The target is 2-hydroxyisocaproyl-CoA dehydratase activator.

Target sequence: MPLTAGIDIGSTYTKAVIAAEDGTILSKAIQPTGFRLGEAADRVYREALEQAGLEPGDVDYVVATGFGRHQNEISDLKVTDLTAAARGVRMLFPDTRTILDVGGQTMKASKIGPDGKVKSFRLNDKCAAGTGAFLEKTARYMGYSTLEIGPLVETSKDPVPISGVCAVFAESEVINHLSQGAAPADIMHGAIVSLVGRSVQLLKRVGMEPEFTLIGGILRFRRMVEVVKEHLRSPVNVPEGDLVQFVPALGAAVLGQQRLRKLQEEAA

Starting binder, a nanobody numbered sequentially along its chain: EVQLVESGGGLVQAGESLRLSCAASGSIFDILSMGWYRQPPGKQREGVAAIRRAGREWYAESVKGRFAISKANAKNTVYLQMNSLRPEDTAVYYCKVSVAGRVYWGQGTQVTVSS

Predicted complex (target, then binder):
Amino acid sequence: MPLTAGIDIGSTYTKAVIAAEDGTILSKAIQPTGFRLGEAADRVYREALEQAGLEPGDVDYVVATGFGRHQNEISDLKVTDLTAAARGVRMLFPDTRTILDVGGQTMKASKIGPDGKVKSFRLNDKCAAGTGAFLEKTARYMGYSTLEIGPLVETSKDPVPISGVCAVFAESEVINHLSQGAAPADIMHGAIVSLVGRSVQLLKRVGMEPEFTLIGGILRFRRMVEVVKEHLRSPVNVPEGDLVQFVPALGAAVLGQQRLRKLQEEAA
Amino acid sequence: EVQLVESGGGLVQAGESLRLSCAASGSIFDILSMGWYRQPPGKQREGVAAIRRAGREWYAESVKGRFAISKANAKNTVYLQMNSLRPEDTAVYYCKVSVAGRVYWGQGTQVTVSS
Repeated sequence: MPLTAGIDIGSTYTKAVIAAEDGTILSKAIQPTGFRLGEAADRVYREALEQAGLEPGDVDYVVATGFGRHQNEISDLKVTDLTAAARGVRMLFPDTRTILDVGGQTMKASKIGPDGKVKSFRLNDKCAAGTGAFLEKTARYMGYSTLEIGPLVETSKDPVPISGVCAVFAESEVINHLSQGAAPADIMHGAIVSLVGRSVQLLKRVGMEPEFTLIGGILRFRRMVEVVKEHLRSPVNVPEGDLVQFVPALGAAVLGQQRLRKLQEEAA
Repeated sequence: EVQLVESGGGLVQAGESLRLSCAASGSIFDILSMGWYRQPPGKQREGVAAIRRAGREWYAESVKGRFAISKANAKNTVYLQMNSLRPEDTAVYYCKVSVAGRVYWGQGTQVTVSS
């Protein structure tokens, strides 16, 4: 059975997935990208191989994606992160028509046609208010780390209003709410509500249609999903566990499998 | 079906060279990768070198700089040039060929390196 790998060389994290023909995931690995993109790709790929008890010779095709996809000596094919994400989402949730990807530095909304291809997309890489950076800054003002956001917000009873126009205003709003006795959990919850409102505006610009799938590793906690569902007035698909941050790497591996199948069909 | 014919094994002295060949025949249009594995006496089979369709090469650390993999696409043949052989390279060497949907293994060829 042919094995393929997807390597997602992102600005913050580099991810690798090794998959079989049927989409079974043999391993997943994630490492900070750091400064040297090619070295990050090598490290994460080696980790994914070791995790699966595999050697590089056991993998028949490697597809790279992410902004750093051209900065490696491992891949046989390179695809855009939008293409890879679309394929990964469609494998996991075949009825998906709209993808919301909330990353630490960028937010992306894309619409997928019936054929699984990206029809349109919008991104936000200039305003932090619509990304994980907004939530991180809000948490930092209150003395919490990024990893503490999920557990903290789960204790919230009632979100406080946060305007969320831009990250610059978040500090003054946080300080004001704290001075009035608001719980940090409720402030953090309000920041999530504000981020999701901005995300919905981006989704409207792509011409969103159900079903909706949420991806993006840093923001996969339960409260975030609940707020998205509420704003969309719709169910939302979310990959289980940590898989939410591996979707483009999975999609790249699946595109590798599809490439191999096409080669077989052309040979017949 | 793909059929594999391996050749080139044998007995040599440390420091000498051997060249292994593996010719693939049958439904070979869609070969994705070719490679060499070895099984030392009393140990599990391990990867040695591989070459993917696009020409990407891989080598185990223990053979880097000494072994070279290559292929002749017109002959559907993969080669392993083994230089500066050591007694630790003694093993049965297996050819592996991956095609869409299947992986094929050769019967193996013995390489013995005496001190």

All structures and binding effects described here were computed rather than measured.

## Step 1: D30V

Binder residue D30, in CDR1, rested against Q264 on a target helix. Set against the starting design, the D30V variant was predicted to bind far better, and it became the best design so far.

Valine packed against both L263 and Q264, and the binder's G101 gained a backbone hydrogen bond to the target's M1. A small nonpolar side chain probably suited this helix better than a carboxylate, which is costly to shield from water.

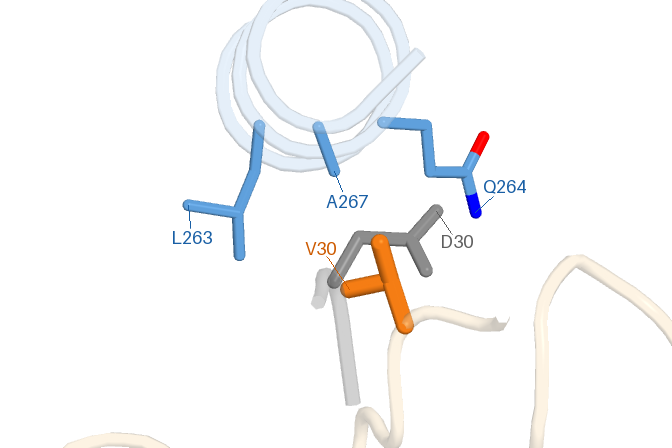
D30V beside target L263, Q264 and A267, with the old side chain in gray, the new one in orange and target residues in blue. Each close-up shows one of several predicted models, with close polar atoms joined by dashes; only those that persist from model to model count as bonds in the text.

## Step 2: R52G

In CDR2, R52 lay against the target's D60, V62 and D76, forming a salt bridge with D76 and a hydrogen bond to the I74 backbone. R52G was judged strongly destabilizing for predicted binding and was dropped.

No reliable bound arrangement emerged. Glycine has no side chain, so the likely cause was losing arginine's charge, hydrogen bonding and packing all at once.

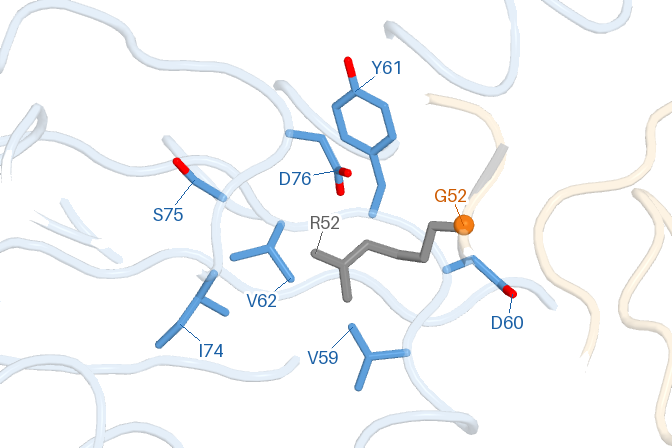
R52G overlaid on the earlier design's pose, near target D60, V62, I74 and D76.

## Step 3: W58H and S98H

The binder's W58, in CDR2, leaned on target P56, while S98, in CDR3, hydrogen-bonded to target D60. With histidine at both positions, predicted affinity fell far below that of the best design so far, and neither substitution was kept.

The variant could not be placed with confidence. Histidine may have offered the proline too little surface, or fitted poorly beside D60. Either could have been responsible.

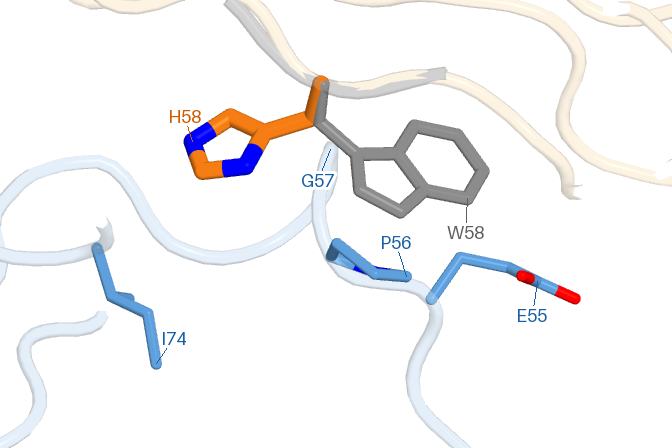
W58H overlaid on the earlier design's pose, near target E55, P56, G57 and I74.

## Step 4: L32E and R102Y

L32, in CDR1, nestled against the target's P2, D60 and L260, whereas R102, in CDR3, only grazed M1. Compared with the best design so far, the L32E and R102Y variant had much weaker predicted binding and was set aside.

Its position on the target was uncertain. Glutamate was the likelier culprit, since it would put a negative charge beside D60 and remove a nonpolar partner for L260, but this pair alone could not show that.

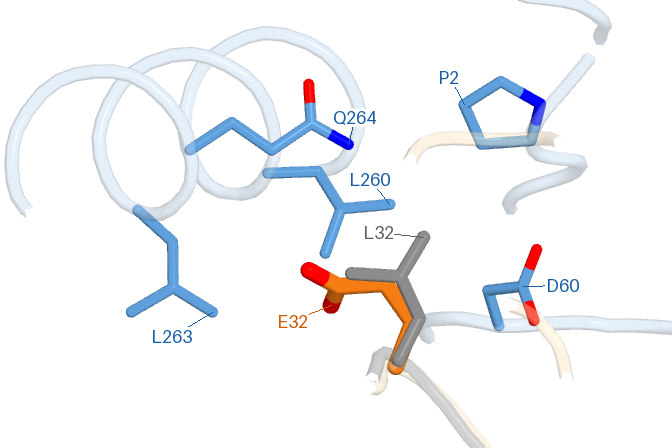
L32E overlaid on the earlier design's pose, near target P2, D60 and L260.

## Step 5: L32P and A50Y

This step put proline in place of the same leucine, and tyrosine in place of CDR2's A50, which just brushed target G57. The computed verdict was a large loss of binding, so both were discarded.

There was no trustworthy complex to inspect. Proline could have distorted CDR1 and given up leucine's packing, while tyrosine may have been too bulky beside G57. The two effects could not be separated.

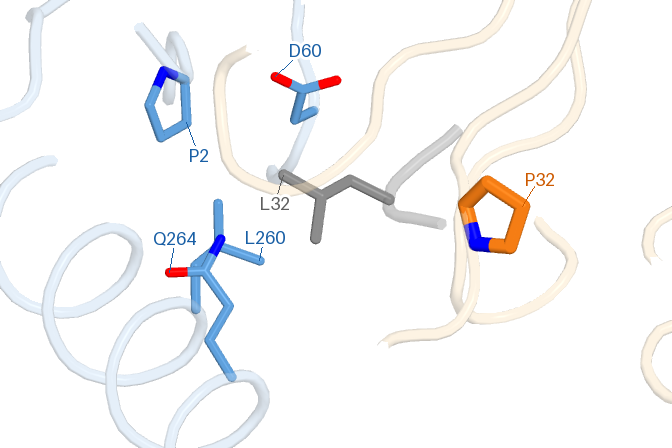
L32P overlaid on the earlier design's pose, near target P2, D60, L260 and Q264.

## Step 6: K96Y

The binder's K96, at the base of CDR3, formed a salt bridge with target D58. K96Y sharply lowered predicted affinity, and lysine stayed.

The variant found no convincing place on the target. Tyrosine probably could not make up for the lost charge pairing, and its rigid ring may have been harder to accommodate than a flexible lysine.

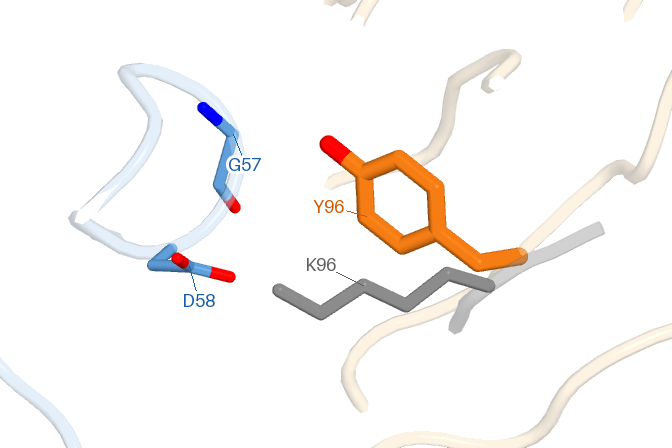
K96Y beside target G57 and D58.

## Step 7: S33T

S33, in CDR1, donated a hydrogen bond to target D60. Against the best design so far, S33T was predicted to bind better, and it was carried forward alongside V30.

Threonine kept the same hydrogen bond, so the contacts did not explain the gain. Its extra methyl group may have filled a little space or steadied the hydroxyl.

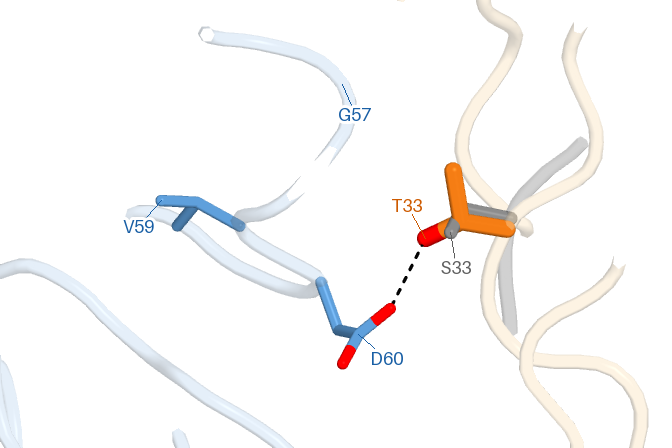
S33T beside target G57, V59 and D60.

## Step 8: T33F

Next, the new threonine, with its hydrogen bond to target D60, was replaced by phenylalanine. T33F proved highly unfavorable for modelled binding, and T33 remained.

No dependable binding geometry came out. Phenylalanine lacks a hydroxyl and would push a large ring toward a charged group. Together with serine and threonine, this suggested a site suited to a small hydrogen-bond donor.

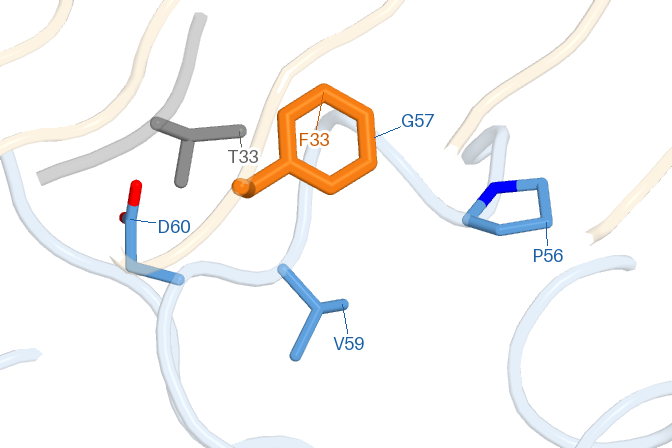
T33F beside target P56, G57, V59 and D60.

## Step 9: V30D and R52Y

V30D restored the original aspartate where valine touched target Q264. R52Y replaced the arginine that bridged to D76 and bonded to the I74 backbone. Predicted affinity dropped steeply, and the pair was rejected.

The bound orientation was unresolved. Step 1 had already favored valine over aspartate, and tyrosine could not form a salt bridge, so both probably hurt, in unknown proportions.

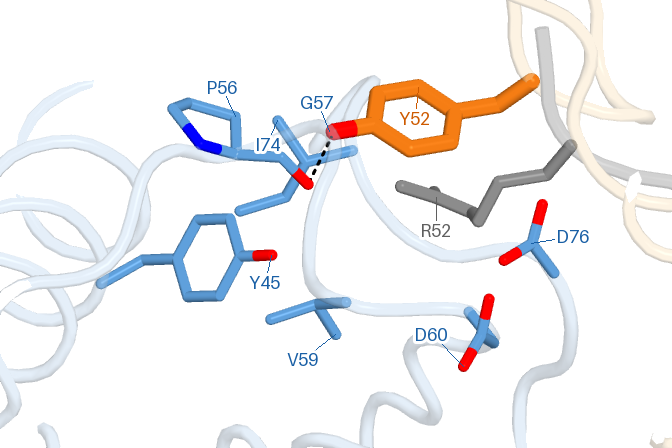
R52Y near target V59, D60, I74 and D76.

## Step 10: F29Y and A50K

Both binder positions made only glancing contact: F29, in CDR1, with target Q264 and A267, and A50 with G57. The F29Y and A50K variant was expected to bind far worse than the best design so far and went no further.

It gave no credible complex, and the faint original contacts did not explain why. As in step 5, position 50 had grown, hinting at limited room, but the added hydroxyl at 29 could also have disturbed CDR1.

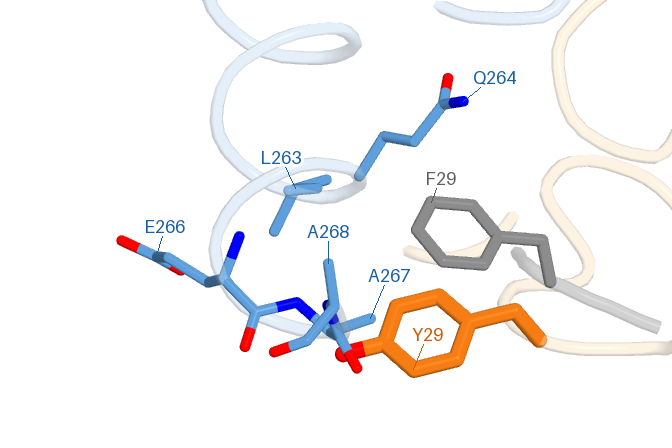
F29Y overlaid on the earlier design's pose, near target L263, Q264 and A267.

## Step 11: R52M

Methionine replaced the binder's R52, which stretched past target D60 and V62 to bond with D76 and the I74 backbone. In the calculations, R52M greatly destabilized binding, so arginine was retained.

The variant could not be reliably positioned. Methionine is long and flexible but uncharged, so length alone seemed insufficient. Like glycine and tyrosine, it lacked the positive, hydrogen-bonding tip that this acidic patch apparently needed.

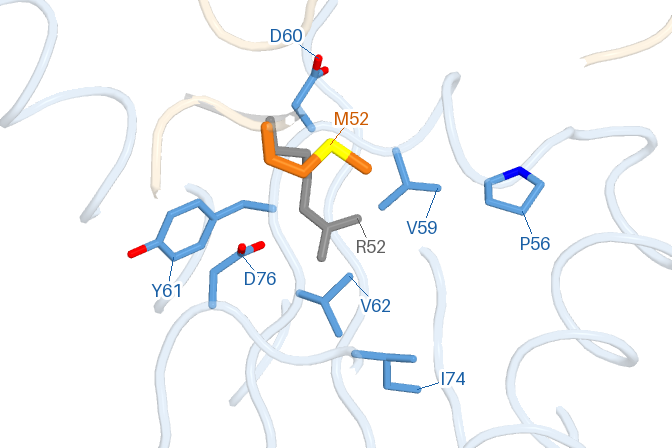
R52M near target D60, V62, I74 and D76.

## Step 12: R53I and S98R

R53, in CDR2, only skimmed the target's L263, and S98 hydrogen-bonded to D60. With R53I and S98R together, predicted affinity rose, and this variant became the best design so far.

I53 packed against L263. R98 lay along D58 and D60, forming a salt bridge with D60 and hydrogen bonds to the backbones of M1 and D58. Elsewhere, binder L32 gained contact with Q264 and T33 with G57, while G101 lost its bond to M1. Nonpolar packing on the helix and extra bonding near the aspartates were both plausible contributors, but neither substitution was tested alone.

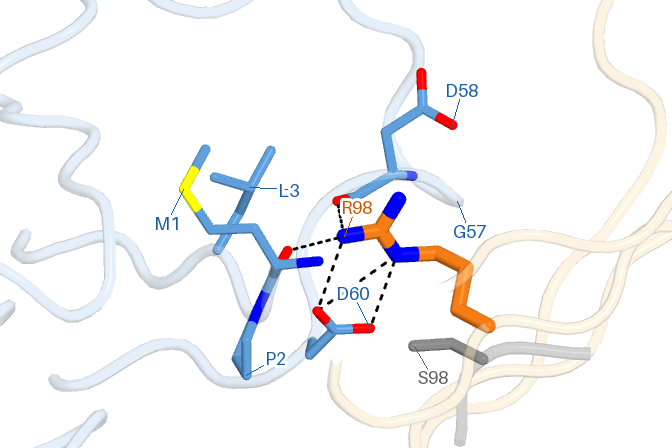
S98R near target M1, D58 and D60.

## Step 13: R98N and G101L

In CDR3, R98N replaced the arginine paired with target D60, and G101L added bulk at a glycine that just reached M1 and P2. Predicted binding was indistinguishable from that of the best design so far, which stayed in place.

N98 hydrogen-bonded to D60 and the G57 backbone, while L101 made only slight contact with M1. A neutral donor at 98 apparently could stand in for the salt bridge, unless leucine was masking a loss.

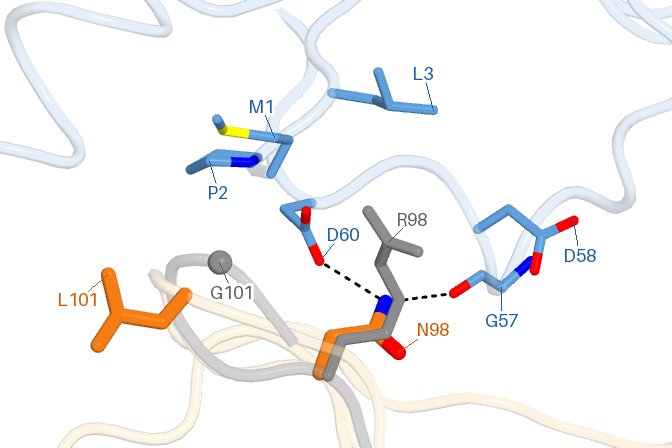
R98N and G101L near target M1, P2, G57, D58 and D60.

## Step 14: R102Y

The binder's R102, still only grazing target M1, was now changed on its own. R102Y was roughly neutral for predicted binding and was not adopted.

Tyrosine touched M1 just as lightly, suggesting that this position contributed little. Although the surrounding design had changed since step 4, the result pointed to L32E as the main cause of that earlier loss.

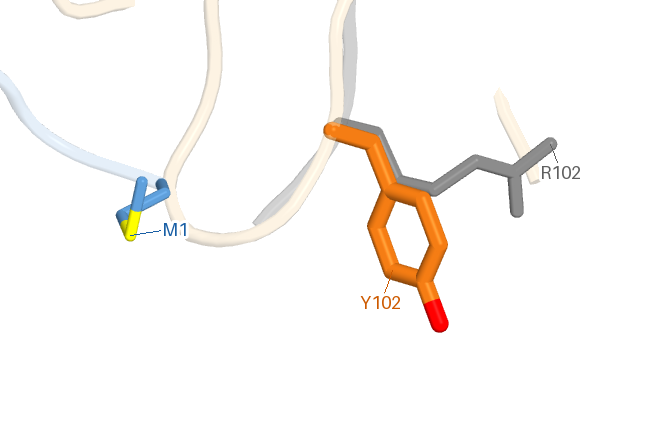
R102Y beside target M1.

## What this target wants from a binder

The best design overall came from step 12 and carried D30V, S33T, R53I and S98R. Its interface was modelled with confidence, and it was predicted to bind far better than the starting nanobody.

Final binder sequence: EVQLVESGGGLVQAGESLRLSCAASGSIFVILTMGWYRQPPGKQREGVAAIRIAGREWYAESVKGRFAISKANAKNTVYLQMNSLRPEDTAVYYCKVRVAGRVYWGQGTQVTVSS

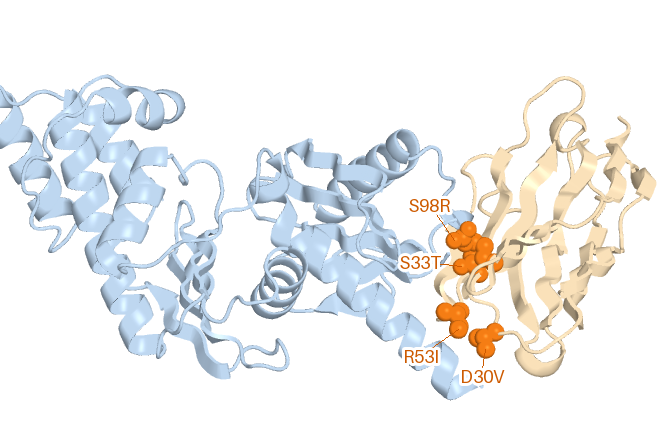
The final complex, with the target in pale blue, the binder in pale orange and side chains that differ from the start as orange spheres.

The predictions favored positive charges and hydrogen-bond donors facing the target's aspartates: binder R52 for D76, K96 for D58, and a small hydroxyl side chain at 33, preferably threonine, for D60. Position 98 also bonded to D60 and seemed more flexible, accommodating serine, arginine or asparagine.

Along the target helix bearing L260, L263 and Q264, they favored nonpolar side chains at binder positions 30, 32 and 53, with the most direct evidence for V30. Binder W58 on P56 and R56 paired with E73 also formed part of the modelled interface, though neither was tested individually.

The predictions argued against acidic residues at 30 or 32, uncharged replacements for R52, and aromatic rings at 33 or 96. Proline at 32, larger residues at 50, tyrosine at 29 and histidine at 58 or 98 deserve caution, although each was tried only in a pair. Changes at 101 and 102, on the edge of the interface, showed no predicted benefit.